A tryptophan on a helix, the only one in the binding site, lies among the hydrophobic side chains and acidic loops that the target, a DUF4369 domain-containing protein from Prevotellaceae, presents to a 121-residue nanobody. All structures here are modeled, and every effect on binding is a prediction drawn from them rather than a measurement.

Target sequence: MELKSIVGLAAAGFVLASCQPNSYQINGYARQLHEGDTIILALDDQPEHVLASTTVSEGKFWFERQLDNSAPCRVYAKQQPECSAFFFPDQGTVTIDLNLPPTPSVVSGTKLNNEWQQLNDSIQRLGMRLISIAEKQDGDSATHLSRLATIDSLHRTMSACIRNTAQANKDNPLGKYILENYKEPEFK

Starting nanobody: QVQLVESGGGLVQPGGSLRLSCAASGFIFDFYNMYWVRQPPGKGLEWVSGISANIGLPIYADSVEGRFTIIRDNDKKMVYLQMTSLKTEDTAVYYCAKGRGSGFNRGLSYEGQGTQVTVSS

Co-folded model of the target and the binder:
């Protein structure tokens, strides 16, 4: 009774802690990685600055975090950094299916990350159509003009999708992220 | 070491099209914004287009918007610039460039060797 009760209370305590305000958890799946592989949590714009790390166990990983910074983050495998996912810290549980290219990583489980994933999926589909059109060779003038019109239409559709998402999220970290990435670079 | 290798330049007539390619290696491509910049004859570098790391969000200089399309393929570590309706003022050496970071860092940290685009009758 005594030893089993101690273990049971510890497990229950962790489950209840995941519901606390101003916190979030990452429920990760890393089915293509090895037992004991290191998963790094970092700010997206400073990927070498480790905020936290954990290890893969039984194809899974977990983080428990305070929600004290809304800046977007990244998780990635230390040994294979292309195995990565971008996400927004958001109240509750962020679910991350972490994959090696060409299989995309997927984020879900909170409103911000569901909206991000939906936008990312849409942009990737439009981008794949653009690449497919760009790989074709034109045979005549009519086919060439039609291809240019399709490229322009896809570009306008992609821009509209991005702008609509930014407007729908104007008061949250997703909209802020989108708007800050519409600025031209500085030369050095 | 970071390497960016541009290709696809050439001689075209006004109104023509070209597709530039950039093969990237030596860094975690998926983490960085990528850019095209150009150097017209006798002039300094000017920004052409950029594409964000995470979402593939394209941005364009006013002079090329509607005519050029930037594309990235993270699986192949490639950036493309599909150029259409080319004008003589588009004549330049075009460089692929790696950003300093993915989000708020908007500086450039490395540039490739370049590819010549000449638009002439």
């Amino acid at each position: 009774m005594e030893l089993k009760s101690i273990v049971g209370l510890a497990a229950a305590g962790f489950v209840l802690a995941s519901c606390q305000p101003n916190s979030y958890q990452i429920n990760g799946y890393a089915r293509q990685l090895h037992e004991g592989d290191t998963i790094i949590l970092a700010l997206d714009d400073q990927p070498e600055h480790v905020l936290a790390s954990t290890t893969v166990s039984e194809g899974k990983f977990w983080f428990e975090r305070q929600l004290d910074n809304s800046a977007p983050c990244r998780v990635y495998a230390k040994q294979q950094p292309e195995c990565s996912a971008f996400f927004f810290p958001d109240q509750g549980t962020v679910t991350i299916d972490l994959n090696l290219p060409p299989t995309p990583s997927v984020v879900s489980g909170t409103k911000l990350n569901n909206e991000w994933q939906q936008l990312n999926d849409s942009i990737q589909r439009l981008g794949m159509r653009l690449i497919s059109i760009a790989e074709k060779q034109d045979g005549d003038s009519a086919t060439h003009l039609s291809r240019l019109a399709t490229i322009d239409s896809l570009h306008r559709t992609m821009s509209a999708c991005i702008r609509n998402t930014a407007q729908a999220n104007k008061d949250n970290p997703l909209g802020k992220y989108i708007l800050e990435n519409y600025k031209e670079p500085e030369f050095k | 070491q970071v390497q960016l290798v541009e290709s696809g330049g050439g001689l075209v007539q006004p109104g023509g099209s070209l597709r530039l390619s950039c093969a990237a290696s030596g860094f975690i491509f998926d983490f960085y914004n990528m850019y095209w910049v150009r150097q017209p004859p006798g002039k300094g570098l000017e920004w052409v287009s950029g594409i964000s790391a995470n979402i593939g969000l394209p941005i364009y200089a006013d002079s090329v918007e509607g005519r050029f399309t930037i594309i990235r393929d993270n699986d192949k570590k490639m950036v493309y610039l599909q150029m259409t309706s080319l004008k003589t003022e588009d004549t330049a050496v075009y460089y692929c460039a790696k950003g300093r970071g993915s989000g708020f860092n908007r500086g450039l940290s490395y540039e490739g060797q370049g590819t010549q685009v000449t638009v002439s009758s």

Numbering is sequential along each chain and follows no antibody scheme. Each variant is compared with the parent sequence, the best design up to that point, and all mutations are in the binder.

The first variant is Y32M+G56Y. Tyr32 in CDR1 hydrogen-bonds to target Glu48, while Gly56 in CDR2 only grazes target Ile123. Taken together, the mutations appear to disfavor binding in the model. Met32 has no stable partner, and Tyr56 merely brushes target Ile123 and Gln124. Either the lost hydrogen bond or the bulk replacing glycine could be responsible.

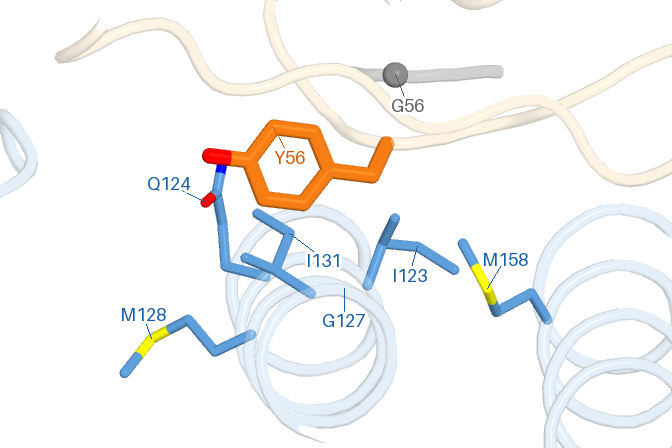
G56Y is shown near target Ile123, Gln124 and Met158, with the old side chain gray, the new one orange and target residues blue. Throughout, dashed lines are the polar contacts of just the one model drawn; the text goes by what most predictions agree on, which may be fewer bonds.

R106K changes an arginine in the binder's C-terminal stretch that lies near the like-charged target Lys183. Were the binder to take it on, the expected result would be essentially no change in binding. Lys106 forms a salt bridge with target Asp45, perhaps too exposed to water to add much, and the parent sequence keeps arginine.

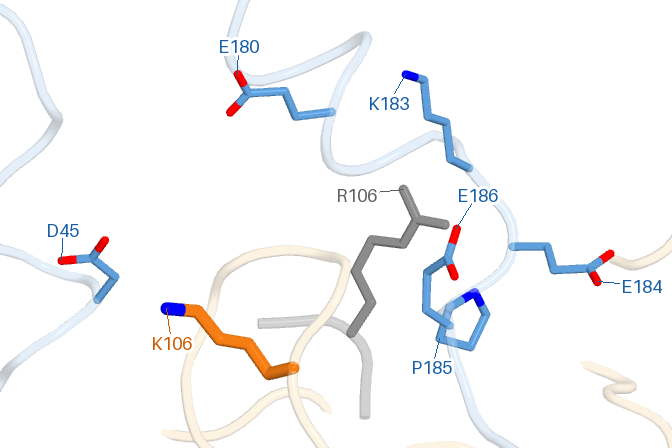
R106K is shown with target Asp45, Glu180 and Lys183.

I55R puts a charge in CDR2, where Ile55 rests against the target's helical Trp116, Leu119 and Asn120. Relative to the parent sequence, the variant is predicted to bind about the same, and it is not retained. Arg55 only skims target Pro104, Asn120 and Gln124, and binder Asn54 loses its hydrogen bonds to target Arg74 and Tyr177. The contacts do not explain why these losses are tolerated.

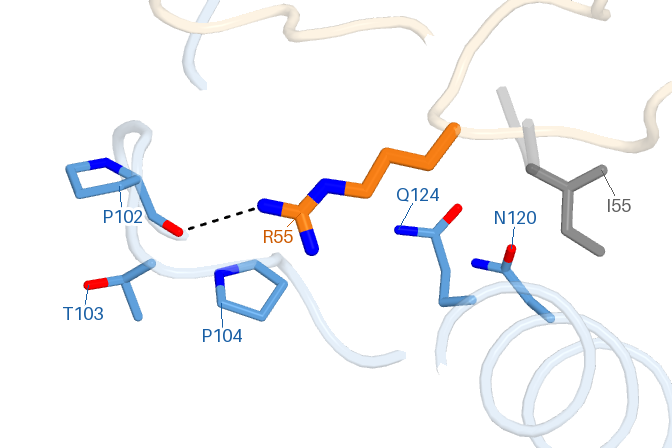
I55R is shown with target Pro104, Asn120 and Gln124, the old binder overlaid on the new pose.

L57F alters a CDR2 leucine that touches target Ile162 and Tyr182. Taken on its own, it is predicted to favor binding, and it enters the parent sequence. Phe57 keeps both contacts and adds target Ile123, Met158 and Ser159, suggesting that the ring better fills a largely hydrophobic space between helices. New hydrogen bonds join the backbones of binder Ile55 and Phe104 to target Gln124 and Asn181, respectively, although binder Asn54 loses its bond to target Arg74.

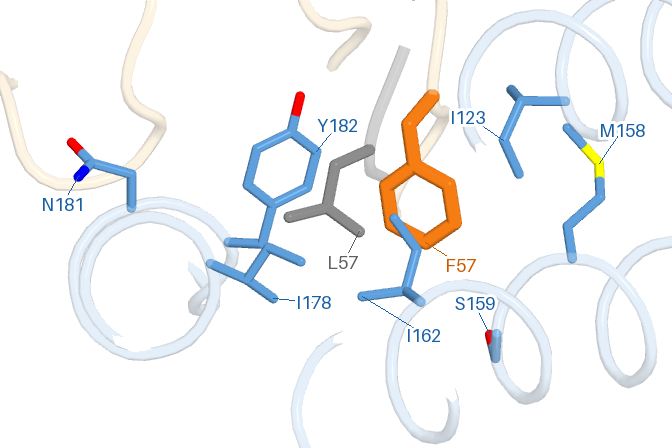
L57F is shown among target Ile123, Met158, Ser159, Ile162 and Tyr182.

G56F+R106E replaces a glycine that lightly touches target Ile123, Gln124 and Met158, and an arginine now lying against target Asp45. Adopting the pair would bring a predicted loss of binding. Phe56 meets target Gln124, but binder Phe57 leaves target Met158, and Glu106 holds no lasting contact. Repulsion from the target aspartate is plausible, as is a cost for a ring at position 56, though neither mutation is tested alone.

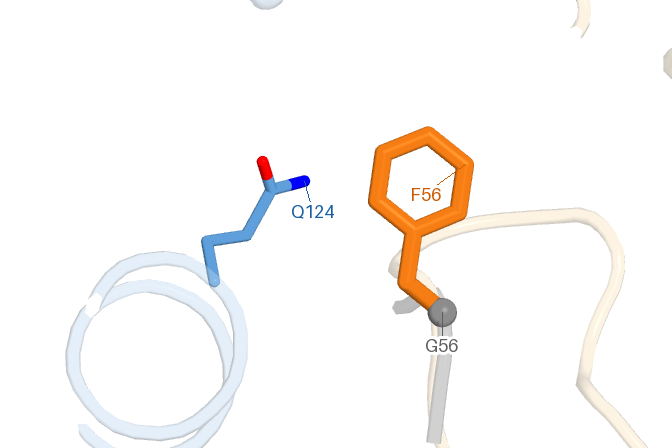
G56F is shown beside target Gln124.

I28T makes a CDR1 residue that leans on target Pro81 smaller and more polar. Against the parent sequence, modeled binding is about the same, and Ile28 stays. Thr28 scarcely reaches the proline, which suggests that this hydrophobic contact contributes little.

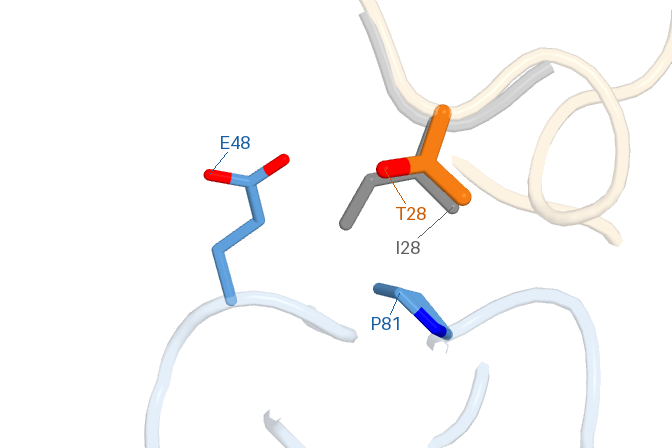
I28T is shown with target Glu48 and Pro81.

I28V+S102I trims the same isoleucine at target Pro81 and replaces a serine in the binder's C-terminal stretch that hydrogen-bonds to target Asp44. Together, the mutations are predicted to disfavor binding. Val28 keeps the proline contact, while Ile102 presses against target Asp44 and Asp45, and nearby binder Phe104 and Asn105 lose hydrogen bonds to the target backbone. A branched hydrophobic group beside carboxylates is the likelier cause, but its effect is not isolated.

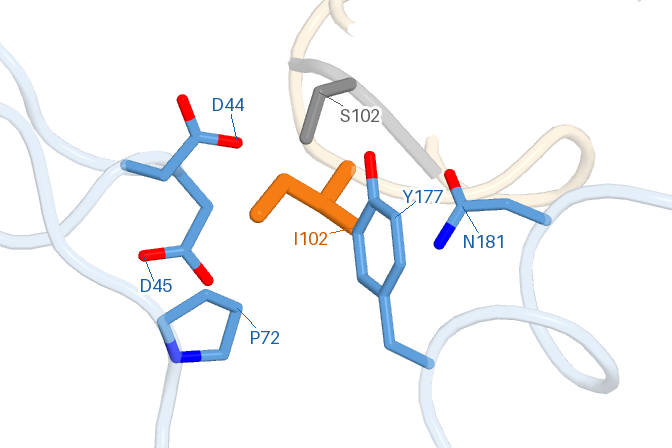
S102I is shown with target Asp44, Asp45, Tyr177 and Asn181, the old binder overlaid on the new pose.

R106K returns in the Phe57 background, where Arg106 contacts target Asp45. Were the binder to adopt it, computed binding would be much the same. Lysine again makes a salt bridge with that aspartate and again is not kept. Either positive side chain seems adequate here.

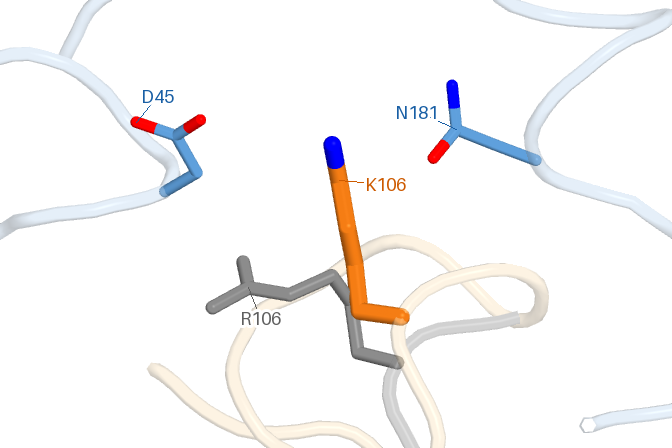
R106K is shown with target Asp45 and Asn181.

I55S shortens an isoleucine that now contacts target Trp116, Leu119, Asn120, Ile123 and Tyr182, with a backbone hydrogen bond to target Gln124. Relative to the parent sequence, the variant is predicted to bind worse. Ser55 engages only target Asn120, with a hydrogen bond, and binder Phe57 loses target Met158 and Ser159. Serine is probably too small to cover this patch. Since arginine is tolerated in the earlier background, size or context may matter as well as hydrophobicity.

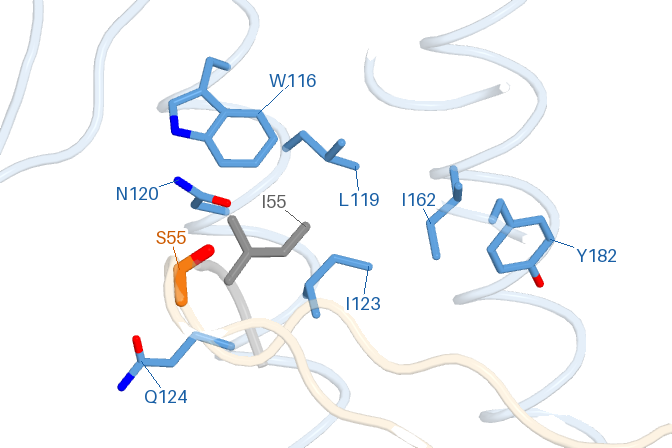
I55S is shown with target Trp116, Leu119, Asn120 and Ile123.

N54L removes a CDR2 amide that sits against target Phe86 and Trp116 and hydrogen-bonds to target Tyr177 and Tyr182. On its own, it appears to disfavor binding strongly in the model. Leu54 retains only target Phe86, and binder Ile55 loses its hold on target Leu119 and Gln124. Leucine is similar in size but cannot pair with tyrosine hydroxyls, so it may leave polar groups unsatisfied and unsettle the loop.

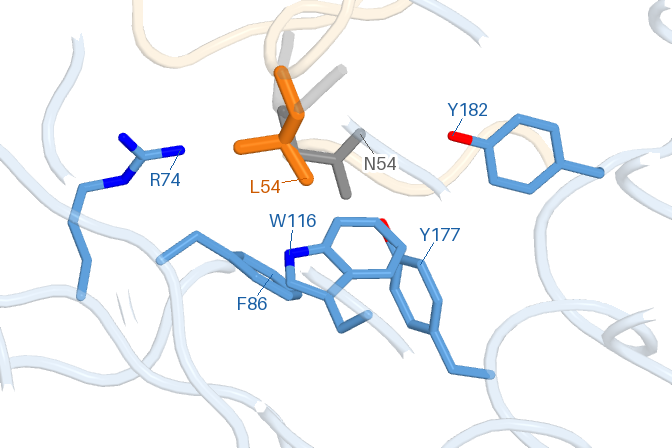
N54L is shown among target Arg74, Phe86, Trp116, Tyr177 and Tyr182.

S102N exchanges the hydroxyl bonded to target Asp44 for an amide. Taking it on would leave predicted binding about level, so serine remains. Asn102 bonds to both the side chain and backbone of that aspartate, and binder Asn54 gains bonds to target Asp44 and Arg74. Binder Phe57, however, loses target Ile123, Met158 and Ser159, which may cancel the gains.

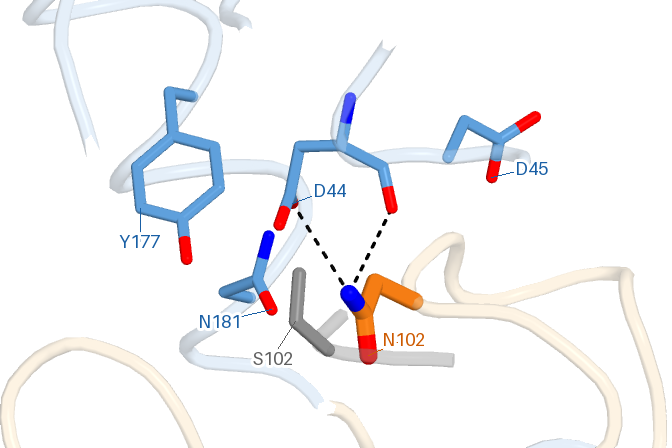
S102N is shown with target Asp44, Asp45, Tyr177 and Asn181.

S52D introduces a carboxylate at a CDR2 serine that only just reaches target Tyr182. Compared with the parent sequence, the variant is predicted to bind better, and the mutation is carried forward. Asp52 lies against the tyrosine and hydrogen-bonds to it, while binder Asn54 regains its bond to target Arg74. The longer side chain, a good hydrogen-bond acceptor, likely turns a marginal contact into a specific one.

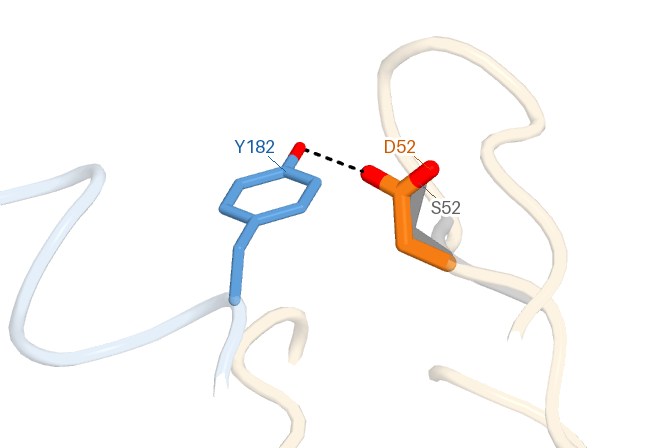
S52D is shown beside target Tyr182.

F31T+F57R removes two aromatic rings. Phe31 in CDR1 nestles among target Pro47, Arg74, Tyr76 and Pro81, and Phe57 among target Ile123, Met158, Ser159, Ile162 and Tyr182. As a pair, the mutations are predicted to disfavor binding strongly. The model cannot place this binder reliably, so no new contacts can be described. Lost nonpolar packing is a reasonable inference, with each position's share unknown.

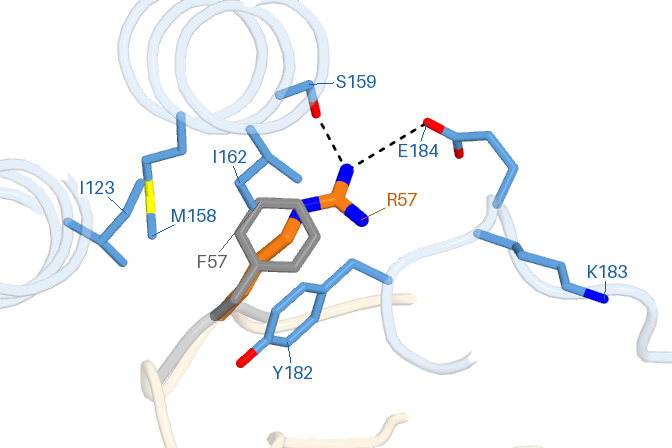
F57R is shown with target Ile123, Met158, Ile162 and Tyr182.

S102G deletes a side chain that now hydrogen-bonds to target Asp44 and Tyr177. Were the binder to take it on, no real change in binding would be expected, and it is not adopted. Gly102 only brushes target Asp44 and Asn181, while binder Tyr32 and Tyr60 gain hydrogen bonds to target Glu48 and His155, respectively. The serine's bonds seem either dispensable or readily offset.

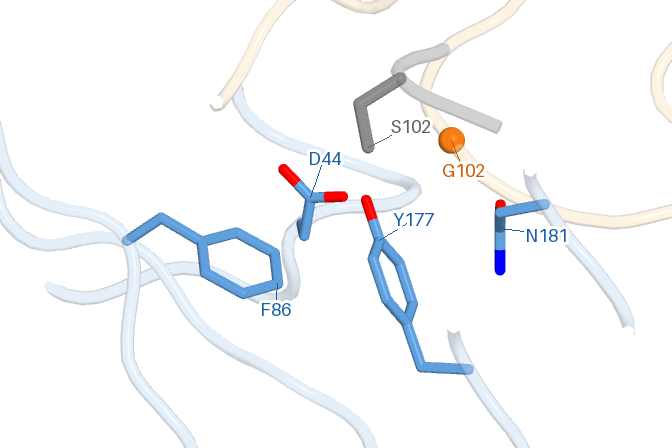
S102G is shown with target Asp44, Phe86, Tyr177 and Asn181.

N54D adds a negative charge where asparagine bonds to target Arg74 and Tyr177 and touches target Phe86 and Trp116. Relative to the parent sequence, modeled binding is worse. Asp54 preserves the packing and the tyrosine bond and forms a salt bridge with the arginine, but it also sits near target Asp44. Repulsion probably outweighs the new ion pair, while the retained shape and polarity may explain why the loss is milder than with leucine.

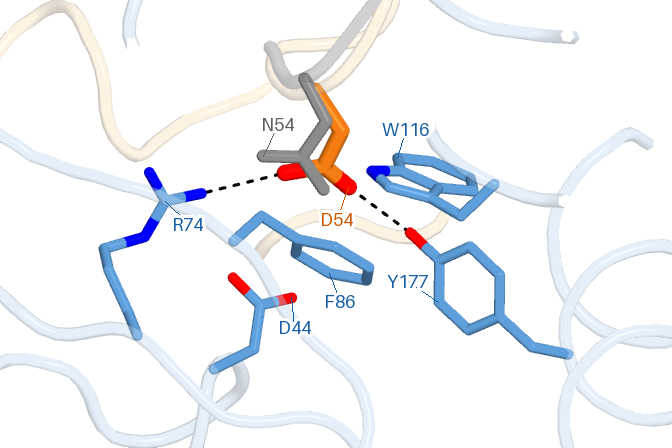
N54D is shown among target Asp44, Arg74, Phe86, Trp116 and Tyr177.

F31V+F57W shrinks the residue facing target Pro47, Arg74, Tyr76 and Pro81 and enlarges the one among target Ile123, Met158, Ile162 and their neighbors. Taken jointly, the mutations appear highly unfavorable for computed binding. No dependable bound arrangement emerges. Valine may underfill its site, tryptophan may overfill the other, or both may contribute.

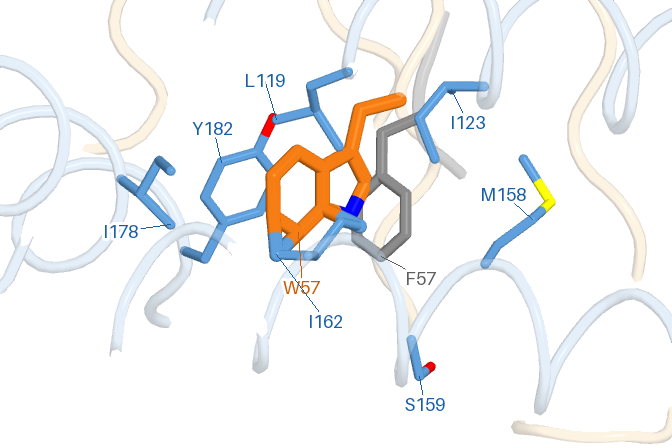
F57W is shown with target Leu119, Ile123, Met158, Ile162 and Tyr182.

D30S+F31W changes adjacent CDR1 residues, with Asp30 lying against target Glu82 and Phe31 against target Pro47, Arg74, Tyr76 and Pro81. Taking on both would bring a predicted improvement in binding, and both are retained. Ser30 hydrogen-bonds to the glutamate through its side chain and backbone. Trp31 keeps the phenylalanine's contacts and adds a hydrogen bond to the backbone of target Pro81, while binder Ile28 and Phe29 also engage target Glu82. Relief of charge repulsion and the indole's hydrogen-bond donor may both help, but neither can be credited separately.

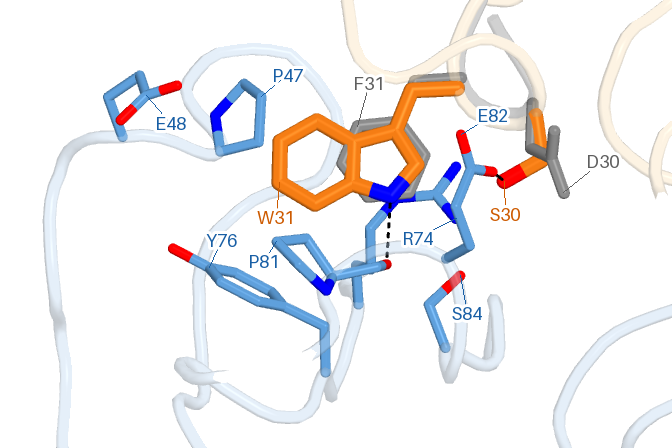
D30S+F31W is shown with target Pro47, Arg74, Tyr76, Pro81 and Glu82.

The best design overall is D30S+F31W+S52D+L57F. It is predicted to bind far better than the starting nanobody, and its interface is modeled with confidence.

Final sequence: QVQLVESGGGLVQPGGSLRLSCAASGFIFSWYNMYWVRQPPGKGLEWVSGIDANIGFPIYADSVEGRFTIIRDNDKKMVYLQMTSLKTEDTAVYYCAKGRGSGFNRGLSYEGQGTQVTVSS

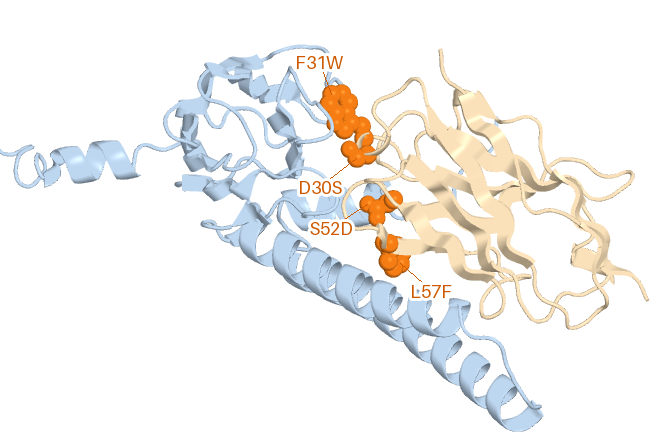
The final complex is shown with the target pale blue, the binder pale orange and side chains that differ from the start as orange spheres.

Against this target, the predictions favor aromatic anchors in both CDR1 and CDR2. Binder position 57 suits phenylalanine, which spans target Ile123, Met158, Ile162 and Tyr182. Position 31 suits tryptophan against target Tyr76 and Pro81, paired with a neutral serine at position 30 facing target Glu82. Within CDR2, the models also prefer aspartate at 52 for target Tyr182, an uncharged amide at 54 near target Arg74 and Tyr177, and a sizable side chain such as isoleucine at 55 over target Trp116 and Leu119. The binder's framework Val37 and Trp47 contact target Phe187, but their contribution is untested.

Binder positions 28, 102 and 106 tolerate modest changes without predicted gain, even when a hydrogen bond or salt bridge is added. The predictions argue against leucine or aspartate at 54 and serine at 55. Less certainly, because the evidence comes from paired mutations, they also disfavor a small residue at 31, methionine at 32, a ring at 56, arginine or tryptophan at 57, and isoleucine at 102 or glutamate at 106 beside the target's acidic Asp44 and Asp45.